# Side-chain replacements in an antibody against a TumE family protein

The target is a bacterial toxin-antitoxin system protein of the TumE family, and the binder is an antibody Fv. All structures and changes in binding described here are computed predictions, with no measurement to confirm them.

Target sequence: MLILKLLSDADFIVSYEVHDYRQWDRGFYYNIRIVFIDSSMLIAREYIDEPQRDYSFHWQNSDNKLLKRWDNAPHYRELMTFPYHMHMESWVIESMVVSLEDVLTQIEGILKDKKS

Starting design: VH: QVQLPESGPRLVKPSETLSLTCSVSGESISSRDYLWTWIRQHPGKGLEWIGNINGRGFKNYSPSLKTRLTISIDTSKNQFYLRLNSATAADTAVYYCARLDLSNRGEIKQLGALDVWGQGTTVTVSS VL: DIVMTQSPLSLPVTPGEPASISCRSSQSILPSNINSSLDWYLQKPGQSPQLLIYLISNRASGVPDRFSGSGSGTYFTLKISRVEAEDVGVYYCMQLSLVSYTFGQGTKVEIK

Backbone model:
């Protein structure tokens, strides 16, 4: 995924800031913060050390309250394994494969629905 | 043919603002395929990236210049601009505008390349 | 910031001979990391820089096939299979990432 192109194309994104970026022989890591037109923010982290891929995408409102989260962290997966307890509407069940593009597409959809 | 002539004052006094214009011809600066970029070259030294902007005002600044730097765009004039506040002698350089191509012409999906450059304009910061 | 170090800084050449320029990066640049790139630029005397090679090994439009790029990790090479007089100038490698774009110091290629 070409992140710079993705961010530059998105008319619902106001700005972004890179907090950390590293690259090495088998992978890379980024920690970026993306600000949206409603003043909400996505904290996006992705760690790749081939063949391992870890990610955490944390979407919060202007008051720093969680709106939605996507990650593959083991402790969050354990919480997601008892579905009759999934009444946290601001909490998103982790999927097996989620990209930053997938997350931004979902956020775009939510932002457009609020404007209507 | 895309052309990127730079223009602006060639002499700037210390502490004043360095201001340059890049006039884009042959292409709309509002295209989603491109970021419009400022690069400078210090006397007898290599190239240094300053920052970039697109037609929507999405911008990215060099961390070393961020506190003094403003890049702006006027899509109706097909121009983008550089303002560097509190100029010092260290800002003396040849300033280029350039186009960063994000279009992935063909099947290559990678971070872009600076495929079109202006002719450069020399700015001297001196008393 | 990612530091780019070129070698040699000056390269006298004889037309018809091969030439090679190296570039080292302070962090690895992976081909699989599409959010990072390594490009080569040529600045001919009195001219603006021009793109030669993007994404390590891809020749830009109109660039002769005597130019080739290669490398991985922290070590990258630009090769000219048979130098021509028009190839004189300063060659720059550049890394691109989400954070910044940084150039090597340049390699001045000139006819000896």
């Amino acid at each position: 995924m070409l992140i710079l192109k993705l961010l530059s194309d998105a008319d619902f994104i106001v700005s972004y800031e890179v907090h950390d970026y590293r690259q090495w022989d088998r992978g890379f890591y980024y920690n970026i913060r993306i600000v949206f037109i409603d003043s909400s923010m996505l904290i996006a982290r992705e760690y790749i050390d081939e063949p391992q891929r870890d990610y955490s995408f944390h979407w919060q409102n202007s008051d720093n309250k969680l709106l939605k989260r996507w990650d593959n962290a083991p402790h969050y997966r354990e919480l997601m394994t008892f579905p009759y307890h999934m009444h946290m509407e601001s909490w998103v069940i982790e999927s097996m494969v989620v990209s930053l593009e997938d997350v931004l597409t979902q956020i775009e959809g939510i932002l457009k629905d609020k404007k209507s | 043919q895309v052309q990127l002539p730079e223009s602006g004052p060639r002499l700037v006094k210390p502490s004043e603002t360095l201001s340059l214009t890049c006039s884009v011809s042959g292409e709309s600066i509002s295209s989603r395929d491109y970021l419009w970029t400022w690069i400078r070259q210090h006397p007898g030294k290599g190239l240094e990236w300053i920052g970039n902007i697109n037609g929507r005002g999405f911008k990215n600044y060099s961390p070393s210049l961020k506190t003094r730097l403003t890049i702006s765009i006027d899509t109706s004039k097909n121009q983008f601009y550089l303002r560097l506040n509190s100029a010092t002698a260290a800002d003396t350089a040849v300033y280029y505008c350039a186009r960063l191509d994000l279009s992935n012409r063909g099947e290559i999906k990678q971070l872009g390349a600076l495929d079109v450059w202006g002719q450069g304009t020399t700015v001297t910061v001196s008393s | 910031d990612i530091v780019m170090t070129q070698s040699p800084l000056s390269l006298p050449v004889t037309p018809g001979e091969p030439a090679s320029i190296s570039c080292r990066s302070s962090q690895s640049i992976l081909p699989s990391n599409i959010n990072s790139s390594l490009d080569w630029y040529l600045q001919k005397p009195g001219q603006s820089p021009q793109l030669l090679i993007y994404l390590i090994s891809n020749r830009a439009s109109g660039v002769p096939d005597r130019f080739s790029g290669s490398g991985s990790g922290t070590y990258f090479t630009l090769k000219i299979s048979r130098v021509e007089a028009e190839d004189v100038g300063v060659y720059y490698c550049m890394q691109l990432s989400l954070v910044s774009y940084t150039f090597g110091q340049g390699t001045k290629v000139e006819i000896k």

Residues are numbered sequentially along each chain, not by an antibody scheme. In the starting design, the heavy chain covers the target's N-terminal helix: heavy-chain L35, F58, L102 and L111 gather around target L4, and heavy-chain D33 forms a salt bridge with target K5. Light-chain CDR-L1 runs along target Q23 to F28, while light-chain L98 in CDR-L3 reaches both the helix and a neighboring strand. Each variant is built on the parent sequence, the best design so far, and compared with it. Replacements are carried forward only when predicted affinity increases.

1. Heavy-chain F58R + light-chain L30I replaces a ring lying against target L4, L7, S8 and Y16, and a leucine resting on target D25, R26 and G27. Predicted affinity decreases sharply. The variant has no reliable modelled placement, so its contacts cannot be read. Putting a charge against a largely nonpolar patch is a plausible cause, though the two replacements cannot be separated.

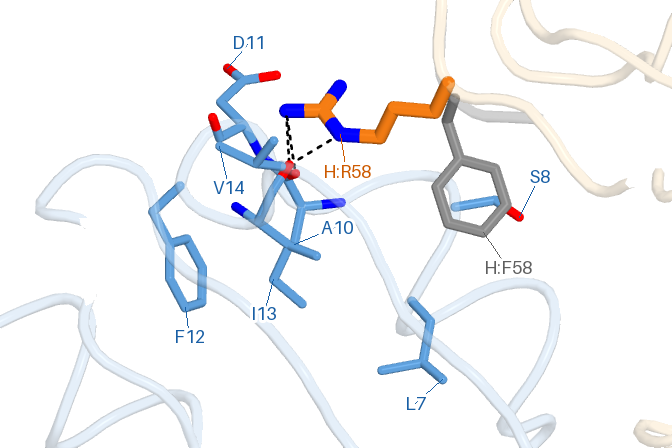
Heavy-chain F58R near target L7, S8, D11 and I13, with the old side chain gray, the new one orange and target residues blue. Only one of the repeated predictions is pictured each time, with dashes for its possible hydrogen bonds; the discussion ignores those that don't recur across predictions.

2. Heavy-chain L111E + light-chain S28V alters a leucine touching target L2 and L4, and a serine that hydrogen-bonds to target Q23 and D25 and touches W24. Predicted affinity is essentially unchanged. The glutamate only grazes target M1, and the valine keeps just the W24 contact, suggesting that neither original side chain is essential.

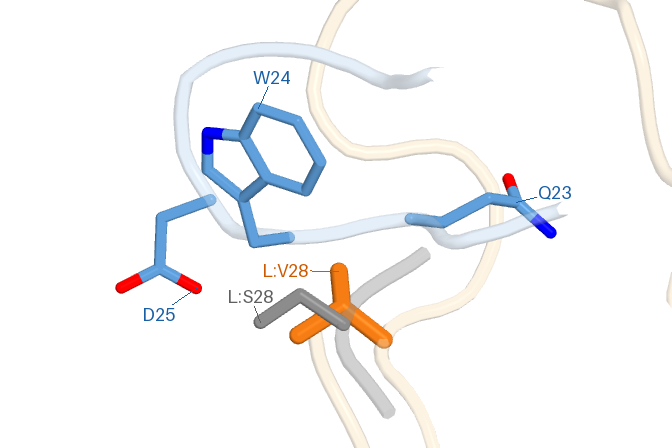
Light-chain S28V beside target Q23, W24 and D25.

3. Heavy-chain N60Y + light-chain S28K changes the same serine and an asparagine hydrogen-bonded to target Y16. Predicted affinity holds steady. The tyrosine leans on target Y16 and the lysine forms a salt bridge with target D25, probably trading the old hydrogen bonds for interactions of similar worth.

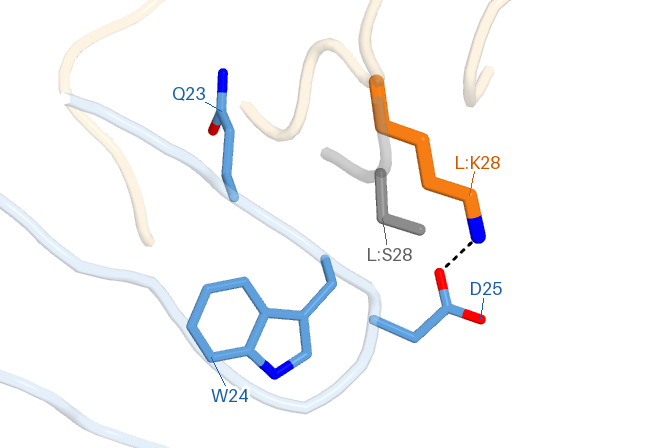
Light-chain S28K beside target Q23, W24 and D25.

4. Heavy-chain R56K swaps the CDR-H2 arginine lying against target D11 for another positive residue. There is little change in predicted affinity. The lysine hydrogen-bonds to the backbone of target S8, and salt bridges appear from heavy-chain R32 and K66 to target D11 and E17, respectively. Either long, basic side chain seems acceptable in this parent sequence.

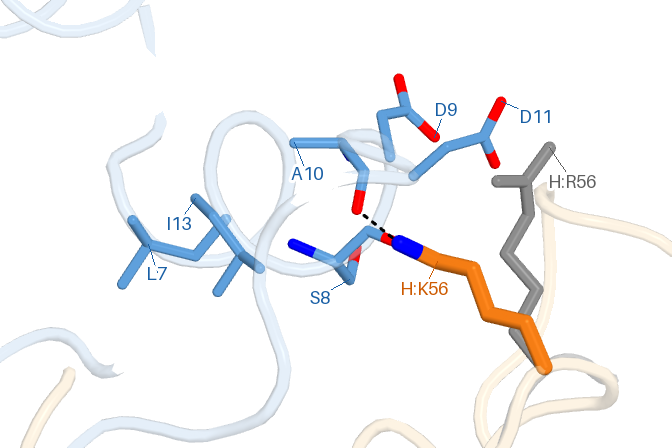
Heavy-chain R56K with target L7 to D11 and I13.

5. Heavy-chain R56K + light-chain S97N repeats that swap and changes a serine touching target Y21. Predicted affinity again stays level. The lysine rests on target D11 and the asparagine on target Y21, so both appear to do much the same job as their predecessors.

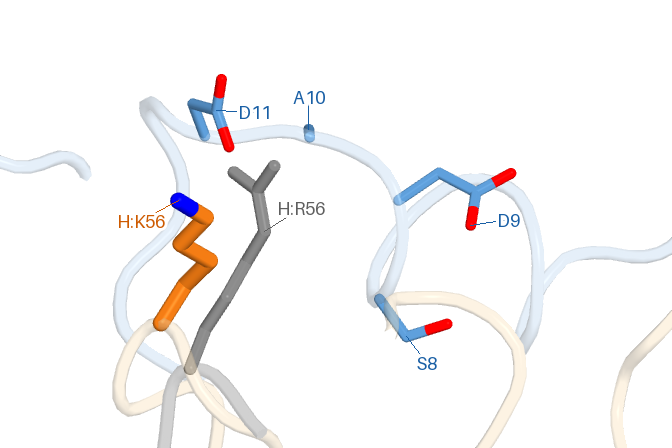
Heavy-chain R56K with target S8, D9, A10 and D11.

6. Heavy-chain F58L + light-chain S32N replaces the ring on target L4, L7, S8 and Y16, and a serine hydrogen-bonded to target E50. Predicted affinity increases, and this variant becomes the parent sequence. The leucine sits on target S15 and Y16, while the asparagine makes no lasting contact. Heavy-chain N54 gains a hydrogen bond to target S8, heavy-chain K66 pairs with target E17, and light-chain L98 reaches target I32, although hydrogen bonds to target Y16 are lost. The smaller leucine may let the interface settle differently, but this pair alone cannot assign the credit.

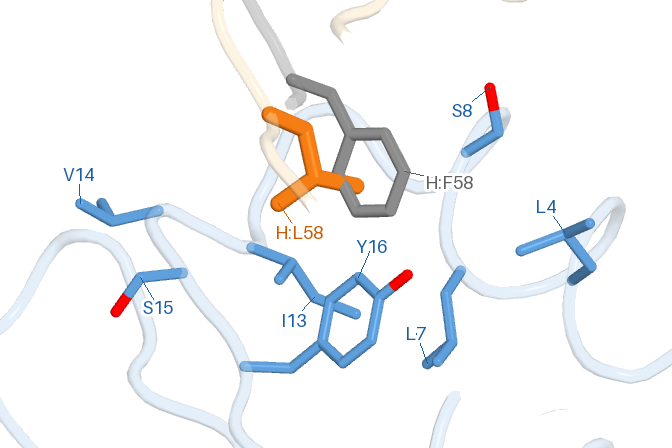
Heavy-chain F58L among target L4, L7, S8, S15 and Y16.

7. Light-chain L30S puts a small polar residue in place of the leucine on target D25 and G27. The result is an increase in predicted affinity, and the serine joins the parent sequence. It only brushes target D25, but light-chain N33 gains a hydrogen bond to target Y21, and the backbone of light-chain I34 bonds to that of target M1 and L2. Removing bulk probably lets the rest of CDR-L1 fit more comfortably.

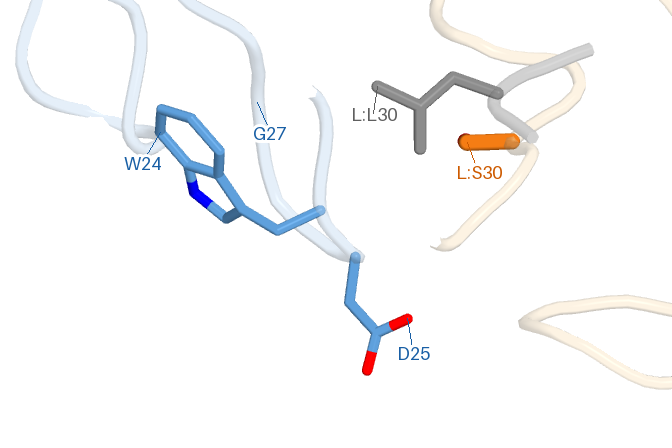
Light-chain L30S near target W24, D25 and G27.

8. Light-chain I34V trims the residue that makes those backbone bonds and lies against target L2. Predicted affinity is about the same. Valine keeps all of these contacts, so the extra carbon of isoleucine seems to add little.

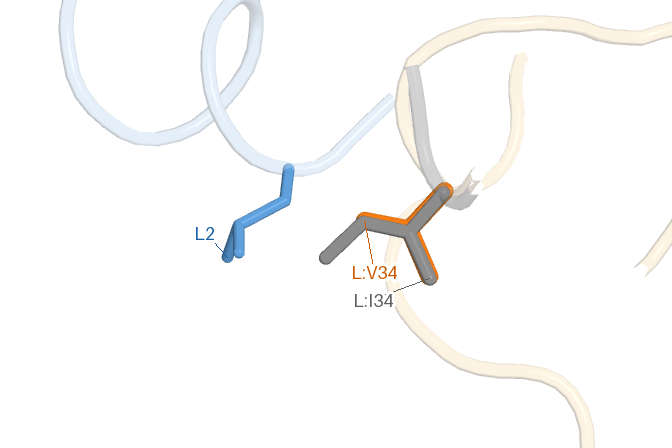
Light-chain I34V against target L2.

9. Heavy-chain R56L + light-chain L96N replaces an arginine that now hydrogen-bonds to the backbone of target L7, S8, A10 and I13, and a leucine touching target M1. A large decrease in predicted affinity follows. Heavy-chain L56 merely rests on target D11, and the asparagine has no stable contact. Arginine can donate hydrogen bonds to carbonyls exposed at a helix end, which a leucine side chain cannot. That loss likely matters, though the light-chain replacement may contribute.

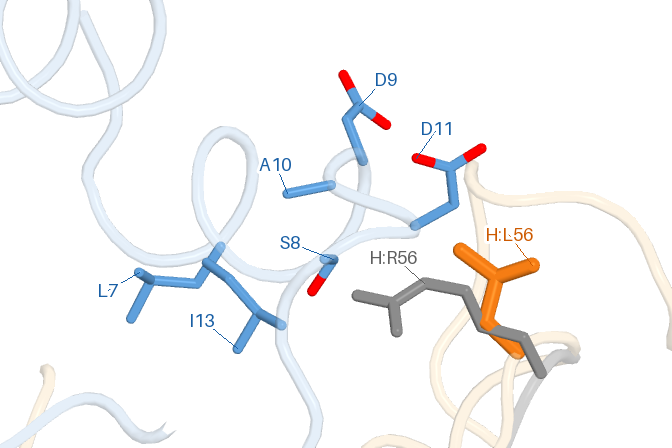
Heavy-chain R56L with target L7 to D11 and I13.

10. Heavy-chain L58F restores the original ring where leucine now touches target L7, S15 and Y16. Predicted affinity decreases. The ring regains its old contacts and the hydrogen bonds to target Y16 return, but heavy-chain N54 loses a bond to target S8 and light-chain L98 leaves target I32. This single replacement shows that the predictions prefer leucine here, perhaps because the ring keeps other residues from their better positions.

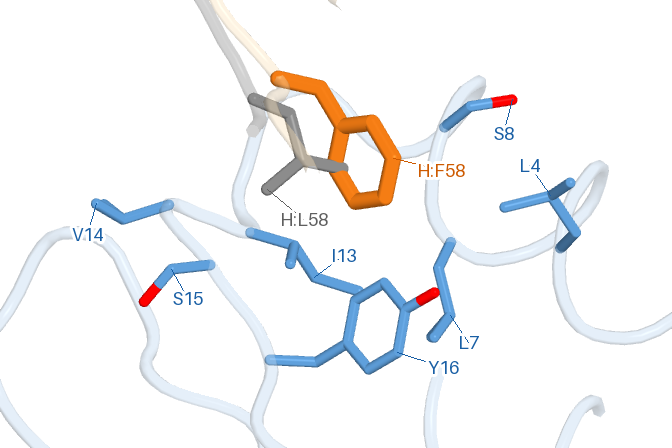
Heavy-chain L58F among target L4, L7, S8, S15 and Y16.

11. Heavy-chain L58F + light-chain L98I combines that reversal with a change to the leucine contacting target I3, L4, Y21, Y30 and I32. Here too, predicted affinity decreases. The isoleucine touches target I3, V18 and Y21 but not L4, Y30 or I32. Since the phenylalanine is unfavorable on its own, the result says little about isoleucine.

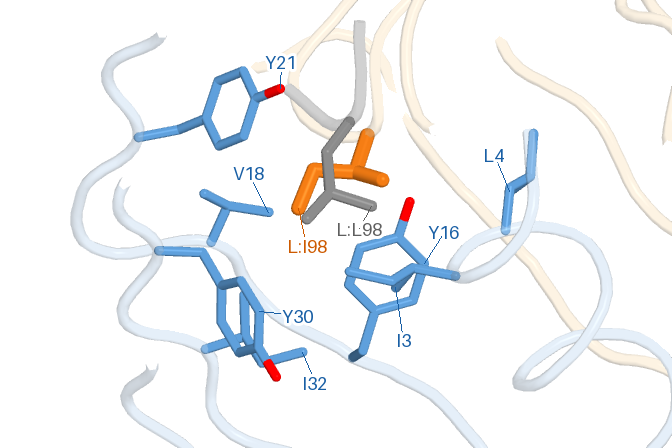
Light-chain L98I among target I3, L4, Y16, V18, Y21, Y30 and I32.

12. Heavy-chain Q110R changes a CDR-H3 glutamine that touches target K5 and shares a backbone hydrogen bond with target M1. Predicted affinity hardly moves. The arginine gives up both contacts and only skims target L2, which suggests that they contribute little.

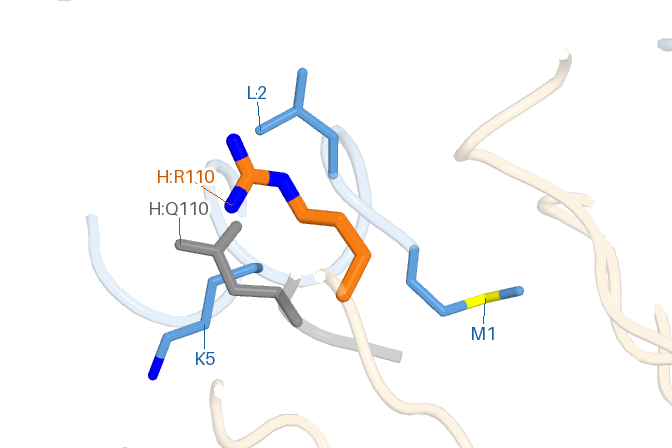
Heavy-chain Q110R near target M1, L2 and K5.

13. Light-chain S28T adds a methyl group to the serine engaging target Q23, W24 and D25. Predicted affinity remains level. Threonine retains the hydroxyl and the same contacts, a likely reason for the tolerance. Heavy-chain L111 gains contact with target L2 and L4, while the backbone bonds of light-chain I34 disappear, so those bonds seem dispensable.

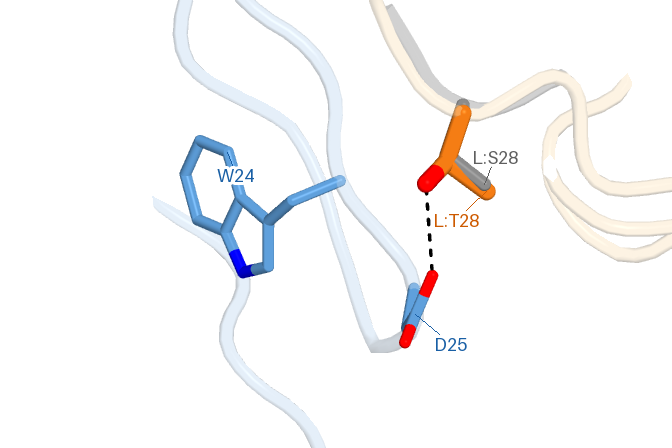
Light-chain S28T beside target W24 and D25.

14. Heavy-chain L58F + heavy-chain L102F puts rings in place of the leucine on target L7, S15 and Y16 and the leucine on target L4 and K5. Predicted affinity decreases. Heavy-chain F102 keeps the same partners, but the salt bridge from heavy-chain D33 to target K5 is lost. Heavy-chain F58 could explain the decrease alone, leaving the effect of the second ring uncertain.

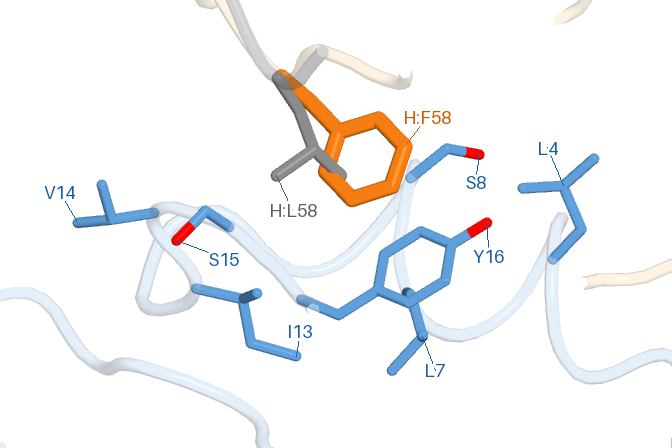
Heavy-chain L58F with target L4, L7, S8 and I13 to Y16.

15. Light-chain S97N + light-chain L98I changes the serine on target Y21 and the leucine on target I3, L4, Y21, Y30 and I32. Predicted affinity increases, and both replacements enter the parent sequence. The asparagine stays on target Y21, while the isoleucine keeps all of leucine's partners and adds target V18. Its branching may fit this hydrophobic patch better when heavy-chain position 58 is leucine, although neither replacement is tested alone.

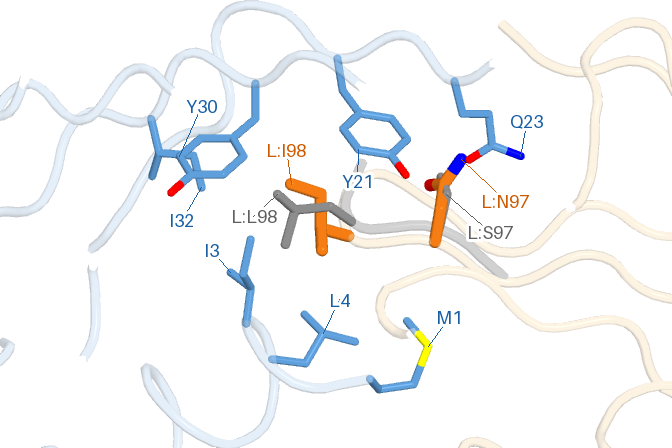
Light-chain S97N + L98I with target I3, L4, Y21, Y30 and I32.

16. Heavy-chain R56W + light-chain S36G replaces the arginine bonded to the target backbone at the helix end, and a serine hydrogen-bonded to target Q23. The pair decreases predicted affinity. Tryptophan lies on target S8, A10 and D11 without the arginine's hydrogen bonds, and glycine has only a glancing contact with target M1. Lost polar interactions at either site could be responsible.

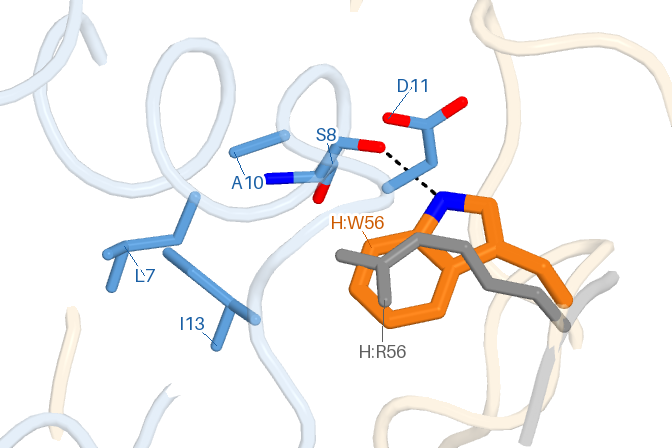
Heavy-chain R56W near target L7, S8, A10, D11 and I13.

17. Heavy-chain G112L + light-chain I98Y enlarges a glycine with no persistent target contact and the isoleucine nestled among target I3, L4, V18, Y21, Y30 and I32. Predicted affinity decreases steeply. The leucine reaches target L2, but the tyrosine loses target L4, V18 and I32. Tyrosine may be too large and polar for this patch, and replacing glycine may also strain CDR-H3.

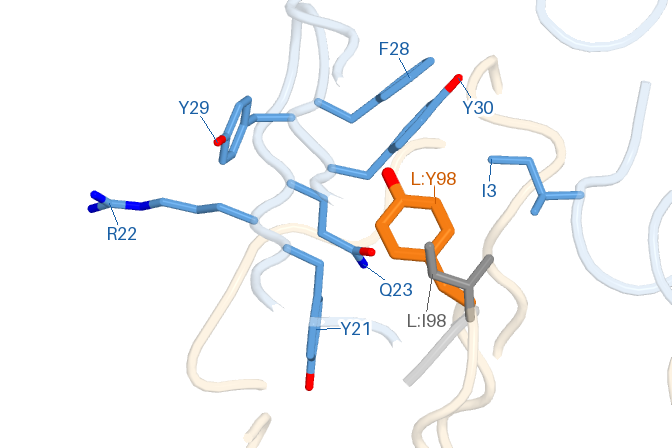
Light-chain I98Y near target I3, Y21, Q23, F28 and Y30.

The best design overall is variant 15, which carries heavy-chain F58L and light-chain L30S + S32N + S97N + L98I. Its predicted affinity is far higher than that of the starting design, and its interface is modelled with confidence.

Final design: VH: QVQLPESGPRLVKPSETLSLTCSVSGESISSRDYLWTWIRQHPGKGLEWIGNINGRGLKNYSPSLKTRLTISIDTSKNQFYLRLNSATAADTAVYYCARLDLSNRGEIKQLGALDVWGQGTTVTVSS VL: DIVMTQSPLSLPVTPGEPASISCRSSQSISPNNINSSLDWYLQKPGQSPQLLIYLISNRASGVPDRFSGSGSGTYFTLKISRVEAEDVGVYYCMQLNIVSYTFGQGTKVEIK

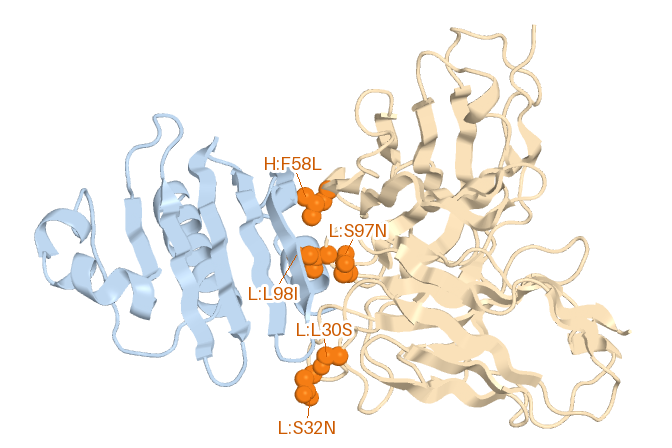
The final complex, with the target pale blue, the binder pale orange and side chains that differ from the start as orange spheres.

Against this target, the predictions favor medium-sized aliphatic side chains where the helix meets the strands: leucine at heavy-chain 58, against target L7, S15 and Y16, and isoleucine at light-chain 98, alongside asparagine at 97, on the patch around target I3, V18 and Y21. They also favor a small serine over leucine at light-chain 30. Polar contacts surround this core, with heavy-chain R56 and N54 bonding to the helix end, heavy-chain D33 pairing with target K5, and CDR-L1 bonding to target Y21, Q23 and D25. Light-chain 28 and 34 and heavy-chain 110 tolerate the replacements tried, without predicted gain.

The clearest thing to avoid is phenylalanine at heavy-chain 58, even though it touches more of the helix. Evidence from paired replacements also argues, less firmly, against arginine there, leucine or tryptophan at heavy-chain 56, and tyrosine at light-chain 98.